# Nanobody edits against the FxLYD domain-containing protein of Ralstonia pseudosolanacearum

The target is an FxLYD domain-containing protein, and the sequence used may be one domain of it.

Target sequence: MRYQHAIVAIAAATSLCTAHAQVANLPVTDVTLVMTPAGLPAVQGTLHNNTGQKTRQIFITFALLDAAGAQLGITMASTTALEAGQSWRFEAMSPYRDVATAKLVEVKAY

Starting nanobody: QVQLQESGGGLVMTGGSLRLSCAVSGRLHPSSAVAWFRQAPGKEREFVSGMIIFFGITYSADSVKDRFTISRDKTKNTVYLQMNSLKPEDTAVYYCAAGRITIFSDLLDPESYDYWGQGTQVTVSS

Here is the predicted structure of the unmutated complex.
Amino acid sequence: MRYQHAIVAIAAATSLCTAHAQVANLPVTDVTLVMTPAGLPAVQGTLHNNTGQKTRQIFITFALLDAAGAQLGITMASTTALEAGQSWRFEAMSPYRDVATAKLVEVKAY
Amino acid sequence: QVQLQESGGGLVMTGGSLRLSCAVSGRLHPSSAVAWFRQAPGKEREFVSGMIIFFGITYSADSVKDRFTISRDKTKNTVYLQMNSLKPEDTAVYYCAAGRITIFSDLLDPESYDYWGQGTQVTVSS
């Protein structure tokens, strides 16, 4: 878990799990909040297709929080197809500048 | 508040095409979606195609995904549904809807949408 958050520290070291909306066999790893050259944050990470089957479309949703823990909104990434055993490096641009925390809230595959 | 106005419906022969327009007035939140739903006589309203506006992410129901395309003209604040290869089973009133979503699954759910247009009739004849 990579979170650079005052909320996590204030919430009594929840380096323990806030519940993640992980889907069995579609793990999301290496989640990083970065600043892009456009001056907006982005959530980067890797989704792994360990389902044993080709997926058709995958949608990943993150909730975005500010430094005080207030929810700003969401960001999202999507792909069309992912072969069995393939990984997808995603980038989900934030519409908000003051993002301190990104929490995975849904992985939906079709 | 947000207001939606559909246009572009009408009568068309099987195999024909129509383009529906949804003019959006007012300001949508960055997490907002605009979607098309349809309702045939005696049937429940069903999801057709939707777009999460800020991200440009789209999804269409399996029954239409190879024939219908959703798009947006930012300068006119208008969302379009291009409907090709129309079939009699596409006959319905088509509604444009807008609402804020918190997860992708909200896109498909009519209860996620706070604003609805009045609908436009599409009739596909044999």
């Amino acid at each position: 878990m990579r979170y650079q958050h005052a909320i996590v520290a204030i919430a009594a070291a929840t380096s323990l799990c806030t519940a993640h909306a992980q889907v069995a066999n579609l793990p999301v790893t290496d989640v990083t909040l970065v600043m892009t050259p456009a001056g907006l944050p982005a959530v980067q990470g890797t989704l792994h297709n360990n389902t044993g089957q080709k997926t058709r479309q995958i949608f990943i949703t993150f909730a975005l929080l500010d430094a005080a823990g207030a929810q700003l909104g969401i960001t999202m990434a999507s792909t069309t197809a992912l072969e069995a055993g393939q990984s997808w490096r995603f980038e989900a641009m934030s519409p908000y500048r003051d993002v301190a925390t990104a929490k995975l809230v849904e992985v939906k595959a079709y | 508040q947000v207001q939606l106005q559909e246009s572009g419906g009408g009568l068309v022969m099987t195999g024909g095409s129509l383009r529906l327009s949804c003019a959006v007035s007012g300001r949508l939140h960055p997490s907002s979606a605009v979607a098309w739903f349809r309702q045939a006589p005696g049937k429940e309203r069903e999801f057709v195609s939707g777009m999460i506006i800020f991200f440009g992410i789209t999804y269409s129901a399996d029954s239409v995904k190879d024939r219908f395309t959703i798009s947006r003209d930012k300068t006119k604040n208008t969302v379009y549904l291009q409907m090709n290869s129309l079939k009699p089973e596409d006959t319905a009133v088509y509604y444009c809807a807008a609402g804020r979503i918190t997860i992708f699954s909200d896109l498909l759910d009519p209860e996620s949408y706070d604003y609805w247009g009045q609908g436009t009739q599409v009739t596909v004849s044999s």

The structures are computed models, and each outcome is a predicted change in binding; nothing here was measured. Residues are numbered sequentially along each chain, not by an antibody scheme.

## S105F

The parent was the starting design. This variant changed Ser105, in CDR3, to phenylalanine. The serine made hydrogen bonds to the target's Glu106 through both its backbone and its side chain.

Predicted affinity fell by a large margin, so the parent was kept. Phe105 had lost both hydrogen bonds and had only slight contact with Glu106. A likely reason is that a bulky, nonpolar ring is a poor substitute for a small hydroxyl beside a charged carboxylate.

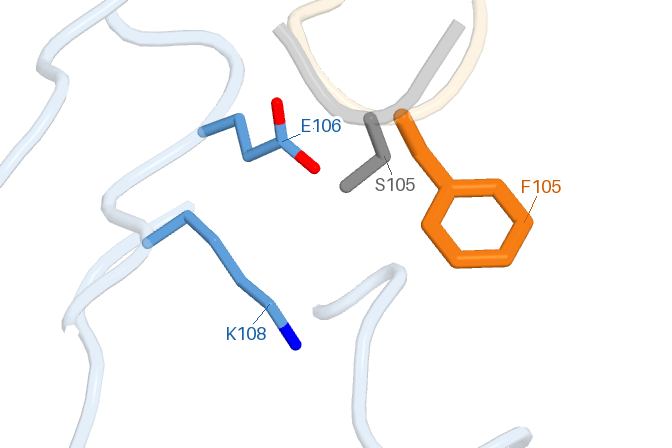
Close-up of S105F with the target's Glu106 and Lys108; the old side chain is gray, the new one orange and the target's residues blue. Here and below, any dashes link polar atoms that lie close in one sampled model; the text follows the consensus of the predictions, so the two can differ.

## F54Y and I103G

Two replacements came together here. Phe54, in CDR2, lay against the target's Pro95. Ile103, in CDR3, sat against Val105 and Glu106 of the target.

The pair was expected to hurt binding, and neither change was carried forward. Tyr54 still covered Pro95, but Gly103 had only light contacts left. Nearby, the binder's Phe104 lost its backbone hydrogen bond to the target's Thr61. Losing the isoleucine side chain probably contributed, though this variant alone can't separate the two edits.

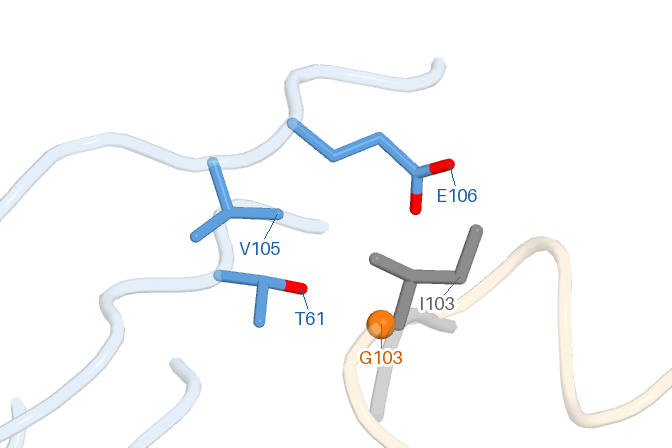
Close-up of I103G with the target's Thr61, Val105 and Glu106.

## I57L and F104L

Next, leucine replaced both Ile57 in CDR2 and Phe104 in CDR3. Ile57 touched the target's Phe59, Met76 and Ser78. Phe104 covered Phe59, Met76, Lys108 and Tyr110, and its backbone bonded to Thr61 and Glu106.

Predicted affinity dropped sharply, and the parent stood. Leu57 kept its neighbors and added Ala77. Leu104 also kept its side-chain neighbors, but its backbone bond to Thr61 was gone, as was the one from the binder's Ser105 to Glu106. Swapping an aromatic ring for a smaller side chain at 104 is a plausible cause, but the pairing leaves that open.

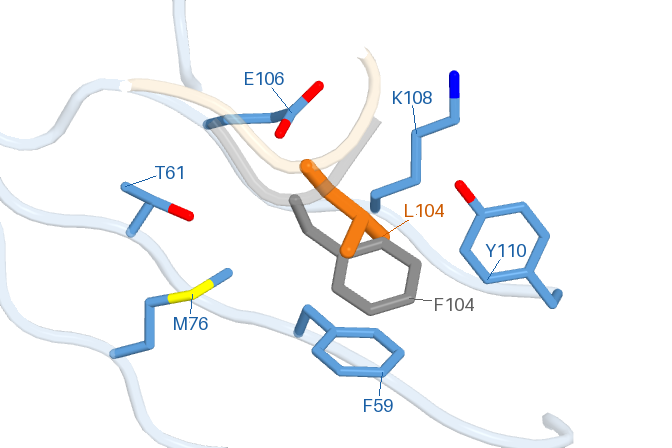
Close-up of F104L with the target's Phe59, Thr61, Met76, Glu106, Lys108 and Tyr110.

## Y59G and L108F

This variant changed Tyr59, in CDR2, to glycine and Leu108, in CDR3, to phenylalanine. Tyr59 lay against Phe59 and Tyr110 of the target, while the binder's Leu108 had only a light touch on Tyr110.

The combination was expected to hurt badly, and the parent was retained. Gly59 made no lasting contact with the target, and Phe108 touched Tyr110 no more firmly than leucine had. The likeliest explanation is the missing side chain at 59, since glycine has nothing to set against two aromatic residues, but L108F was not tested separately.

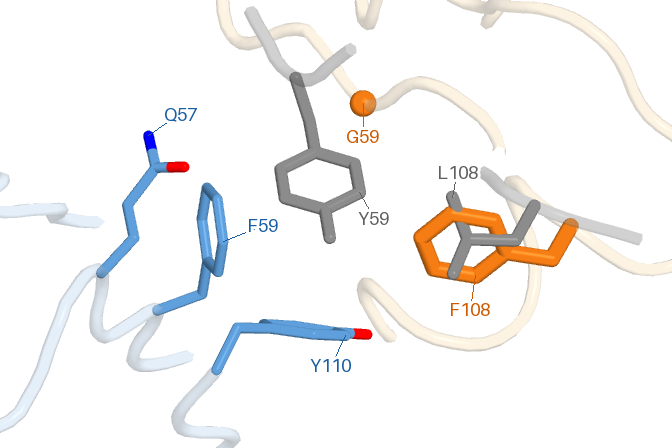
Close-up of Y59G and L108F with the target's Gln57, Phe59 and Tyr110.

## S31T and I57V

Here Ser31, in CDR1, became threonine and Ile57 became valine. Ser31 rested on the target's Ile74; Ile57 touched Phe59, Met76 and Ser78.

Predicted affinity fell, and both replacements were dropped. Thr31 still met Ile74, whereas Val57 no longer reached Ser78, and the binder's Pro30 lost its contact with Tyr96. Valine is smaller than isoleucine, which may explain the loss at Ser78, but the share of each edit in the outcome is unknown.

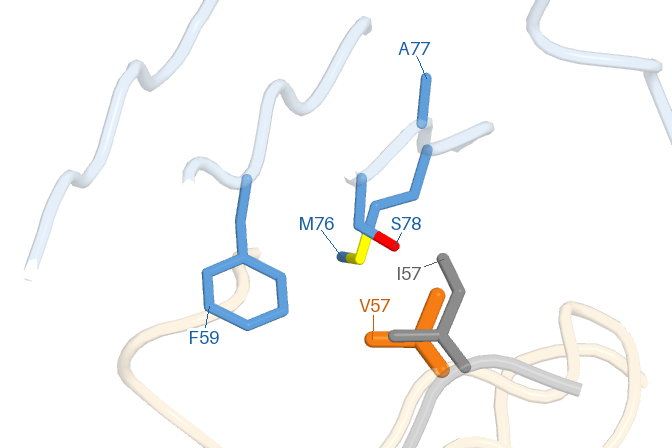
Close-up of I57V with the target's Phe59, Met76, Ala77 and Ser78.

## Y59F

Position 59 came up again, this time with phenylalanine as the only replacement. The parent's Tyr59 lay against the target's Phe59 and Tyr110.

This change was expected to help, and the variant became the new parent, carrying Phe59 forward. The new ring touched the same two target residues. Tyrosine's hydroxyl had no hydrogen bond to the target in the model, so removing it may have spared the cost of burying an unsatisfied polar group.

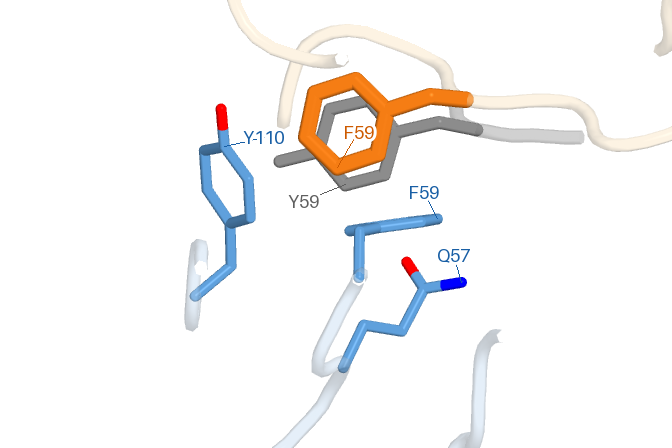
Close-up of Y59F with the target's Gln57, Phe59 and Tyr110.

## F104L

F104L now appeared alone. Phe104 still covered the target's Phe59, Met76, Lys108 and Tyr110, with backbone hydrogen bonds to Thr61 and Glu106.

Predicted affinity fell heavily, and the parent was unchanged. Leu104 lost contact with Met76 and the backbone bond to Thr61, and the binder's Ile103 let go of Val105 and Glu106. This isolates the replacement: leucine is nonpolar too, but it probably lacks the size and aromatic face to fill phenylalanine's place.

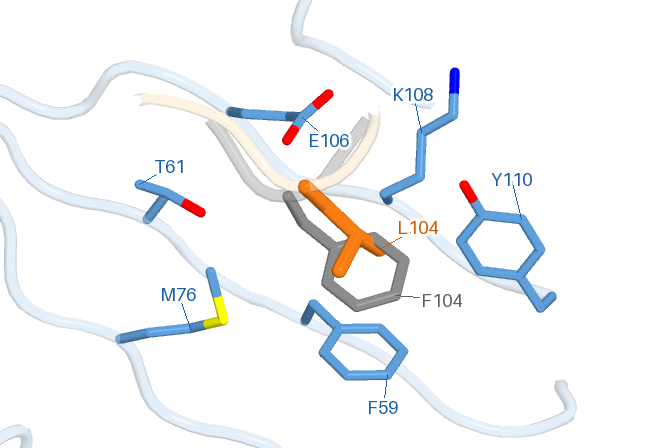
Close-up of F104L with the target's Phe59, Thr61, Met76, Glu106, Lys108 and Tyr110.

## R100K and S105R

Both edits fell in CDR3. Arg100 had light contact with the target's Gln71, Leu72 and Gly73, and Ser105 held its two hydrogen bonds to Glu106.

The pair was expected to be much worse, so the parent stayed in place. Lys100 made no steady contact. Arg105, despite a charge opposite to that of Glu106, had little contact with it and formed neither hydrogen bond. Arginine's bulk may not fit where serine did, though R100K could have added to the loss.

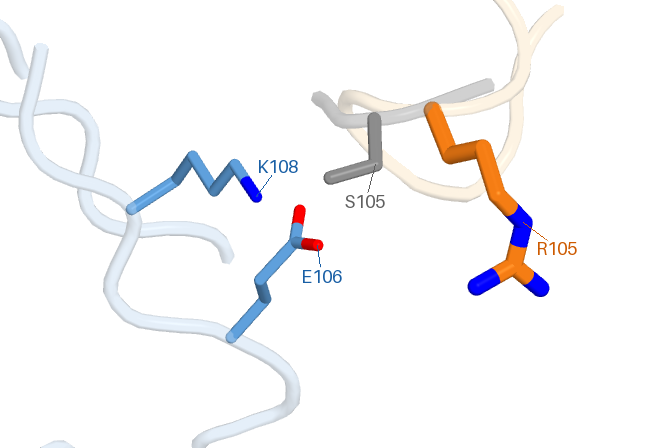
Close-up of S105R with the target's Glu106 and Lys108.

## I103G

This variant tested I103G by itself. Ile103 sat against Val105 and Glu106 of the target.

The replacement was expected to hurt, and it was not kept. Gly103 had only faint contacts, while the binder's Phe104 lost its place on Met76 and its backbone bond to Thr61. Glycine offers no side chain to cover the target, which probably accounts for at least part of the fall.

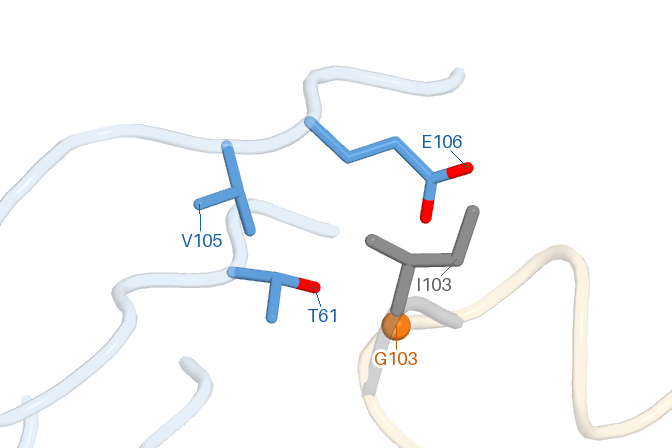
Close-up of I103G with the target's Thr61, Val105 and Glu106.

## F55Y and S105E

Phe55, in CDR2, became tyrosine, and Ser105 became glutamate. Phe55 lay against the target's Ile74, Thr75 and Pro95; Ser105 bonded twice to Glu106.

Predicted affinity fell steeply, and neither edit was adopted. Tyr55 gained side-chain hydrogen bonds to Thr75 and to the backbone of Ile74. Glu105 formed a salt bridge with the target's Lys108, but it lost both bonds to Glu106 and placed a negative charge near that negative residue. That repulsion is a reasonable suspect, although the effect of F55Y remains unresolved.

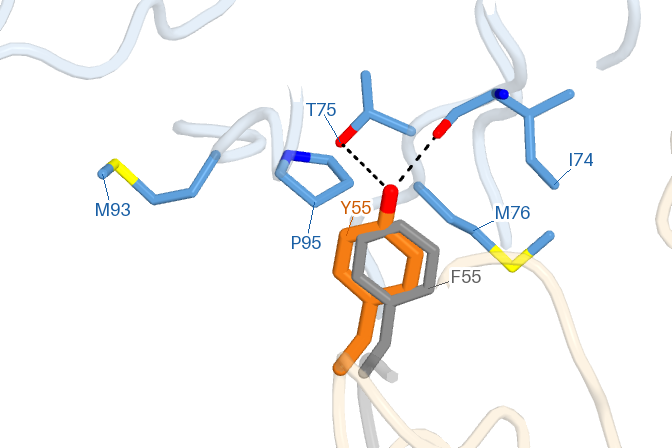
Close-up of F55Y with the target's Ile74, Thr75, Met76, Met93 and Pro95.

## I101F

A single replacement put phenylalanine at Ile101, in CDR3. The isoleucine rested on the target's Ile74.

A large loss was expected, and the parent remained. The model gave no reliable placement for this variant, so its contacts can't explain the result. The larger ring may simply not have fitted, but that is a guess from size alone.

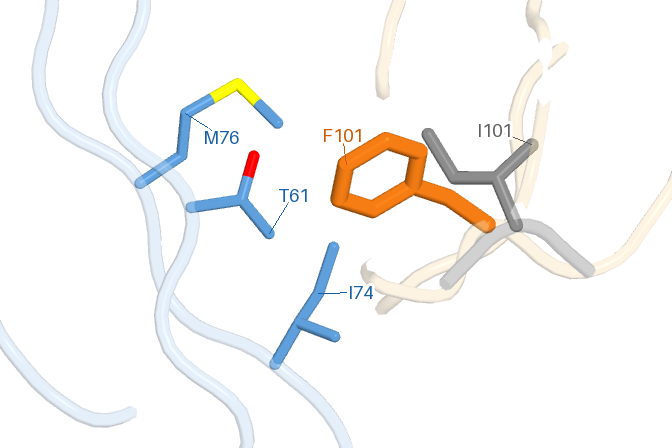
Close-up of I101F, laid onto the earlier design's pose, with the target's Thr61, Ile74 and Met76.

## S31N and I103K

Asparagine replaced Ser31, and lysine replaced Ile103. The serine side chain hydrogen-bonded to the backbone of Ile74 and to Tyr96 on the target. Ile103 lay against Val105 and Glu106.

Together the edits were expected to help, and both passed into the new parent. Asn31 kept both hydrogen bonds and added contact with Ile74 and Tyr96. Lys103 met Thr61 and Glu106, where its positive charge may suit the negative glutamate. How much each edit gave can't be told from the pair.

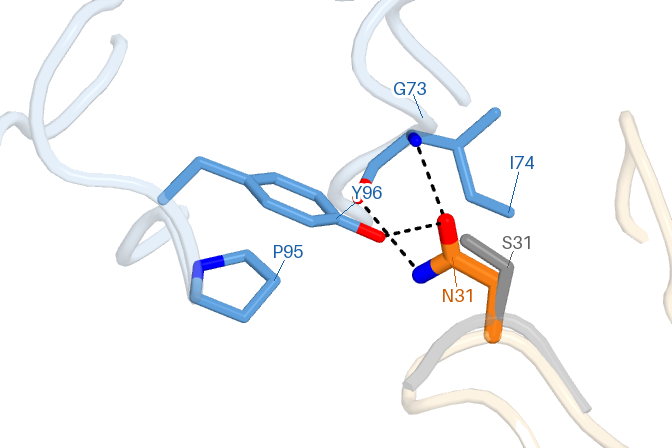
Close-up of S31N with the target's Gly73, Ile74, Pro95 and Tyr96.

## F54W and I101L

This time Phe54 became tryptophan and Ile101 became leucine. Phe54 covered the target's Pro95, and Ile101 had slight contact with Ile74 and Met76.

Predicted affinity rose again, making this variant the parent with both replacements in place. Trp54 reached Leu40, Met93 and Ser94 as well as Pro95, while Leu101 touched what isoleucine had. The wider aromatic surface at 54 is the more visible change, but the gain belongs to the pair.

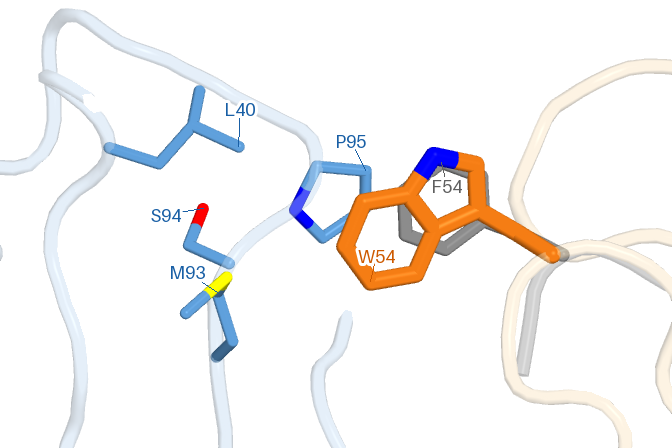
Close-up of F54W with the target's Leu40, Met93, Ser94 and Pro95.

## N31D

Asn31 was replaced with aspartate. In the parent its side chain hydrogen-bonded to Tyr96 and to the backbone of Ile74, and also lay against both residues.

Predicted affinity was essentially unchanged, and the parent kept its asparagine. Asp31 preserved all those contacts, and the binder's Arg100 gained a hydrogen bond to Tyr96. The similar size and polarity of the two side chains probably explain the near tie.

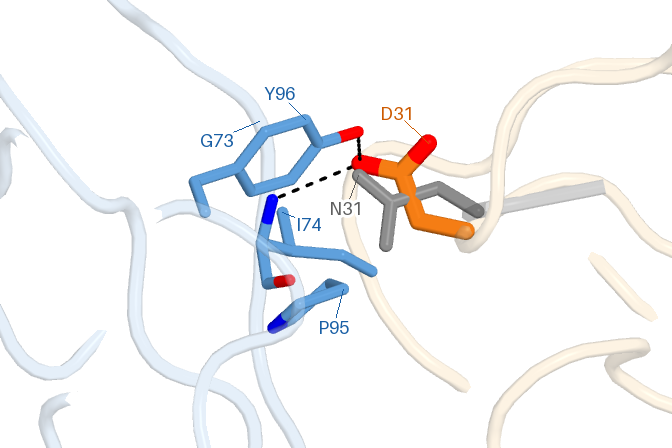
Close-up of N31D with the target's Gly73, Ile74, Pro95 and Tyr96.

## N31Q

The same asparagine, with the same contacts to Ile74 and Tyr96, was next exchanged for glutamine.

This was expected to hurt, and Asn31 stayed. Gln31 kept both hydrogen bonds but no longer lay against Ile74, and the binder's Trp54 lost Leu40 and Ser94. Glutamine has the same amide on a longer chain, so the extra length may have disturbed the fit.

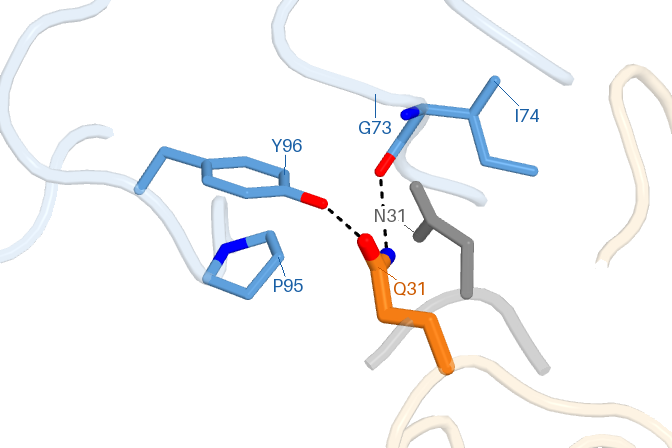
Close-up of N31Q with the target's Gly73, Ile74, Pro95 and Tyr96.

## N31F and F104L

The last variant joined phenylalanine at Asn31 to leucine at Phe104. Asn31 had its hydrogen bonds to Ile74 and Tyr96; Phe104 covered the target's Phe59, Met76 and Tyr110, with backbone bonds to Thr61 and Glu106.

Predicted affinity fell far below the parent's, and neither edit was kept. Phe31 lay against Pro95 and Tyr96 without hydrogen bonds. Leu104 kept its side-chain neighbors but lost both backbone bonds. F104L had already done great predicted harm alone, so the added effect of N31F is unclear.

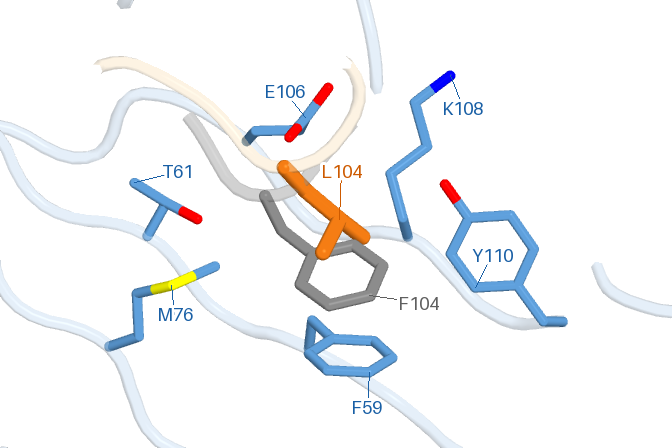
Close-up of F104L with the target's Phe59, Thr61, Met76, Glu106, Lys108 and Tyr110.

## The final design

The best design was therefore the parent from F54W and I101L, which also carried Y59F, S31N and I103K. It was predicted to bind far better than the starting nanobody.

Final nanobody: QVQLQESGGGLVMTGGSLRLSCAVSGRLHPNSAVAWFRQAPGKEREFVSGMIIWFGITFSADSVKDRFTISRDKTKNTVYLQMNSLKPEDTAVYYCAAGRLTKFSDLLDPESYDYWGQGTQVTVSS

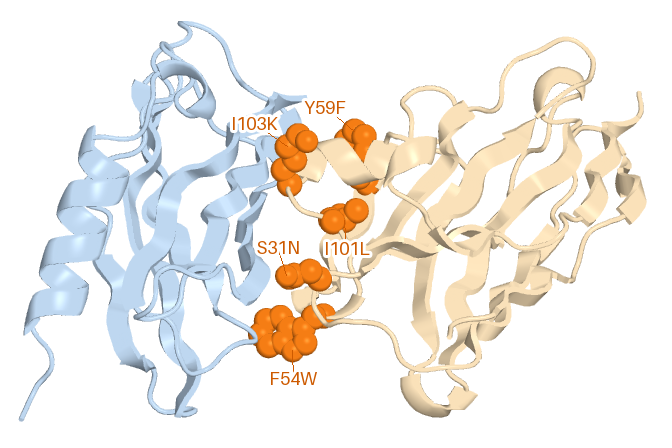
The whole final complex, with the target pale blue, the binder pale orange and the side chains that differ from the start shown as orange spheres.

## What this target wants from a binder

The predictions favor an aromatic anchor at binder position 104, set against the target's Phe59, Met76 and Tyr110. Leucine there came with a large predicted loss every time, including alone. At 59, phenylalanine was favored over tyrosine, while glycine fared badly alongside another edit.

Position 105 is best left as serine, bonded to Glu106. Phenylalanine failed alone in the predictions, and arginine and glutamate did so in pairs; all three are larger and lost those bonds.

Position 31 favors a short polar side chain that can bond to Ile74's backbone and to Tyr96. Asparagine and aspartate were predicted to be nearly equal, and the longer glutamine worse. At 103, a side chain with some reach is preferred to glycine; lysine looks suitable near Glu106, though it was only tested with S31N.

Tryptophan at 54 offers broad cover around Pro95, and leucine at 101 is tolerated, but those two arrived together. Phenylalanine at 101 is best avoided. The evidence at 55 and 57 is weaker, because every change there came with another edit; keeping Phe55 and Ile57 is the cautious choice.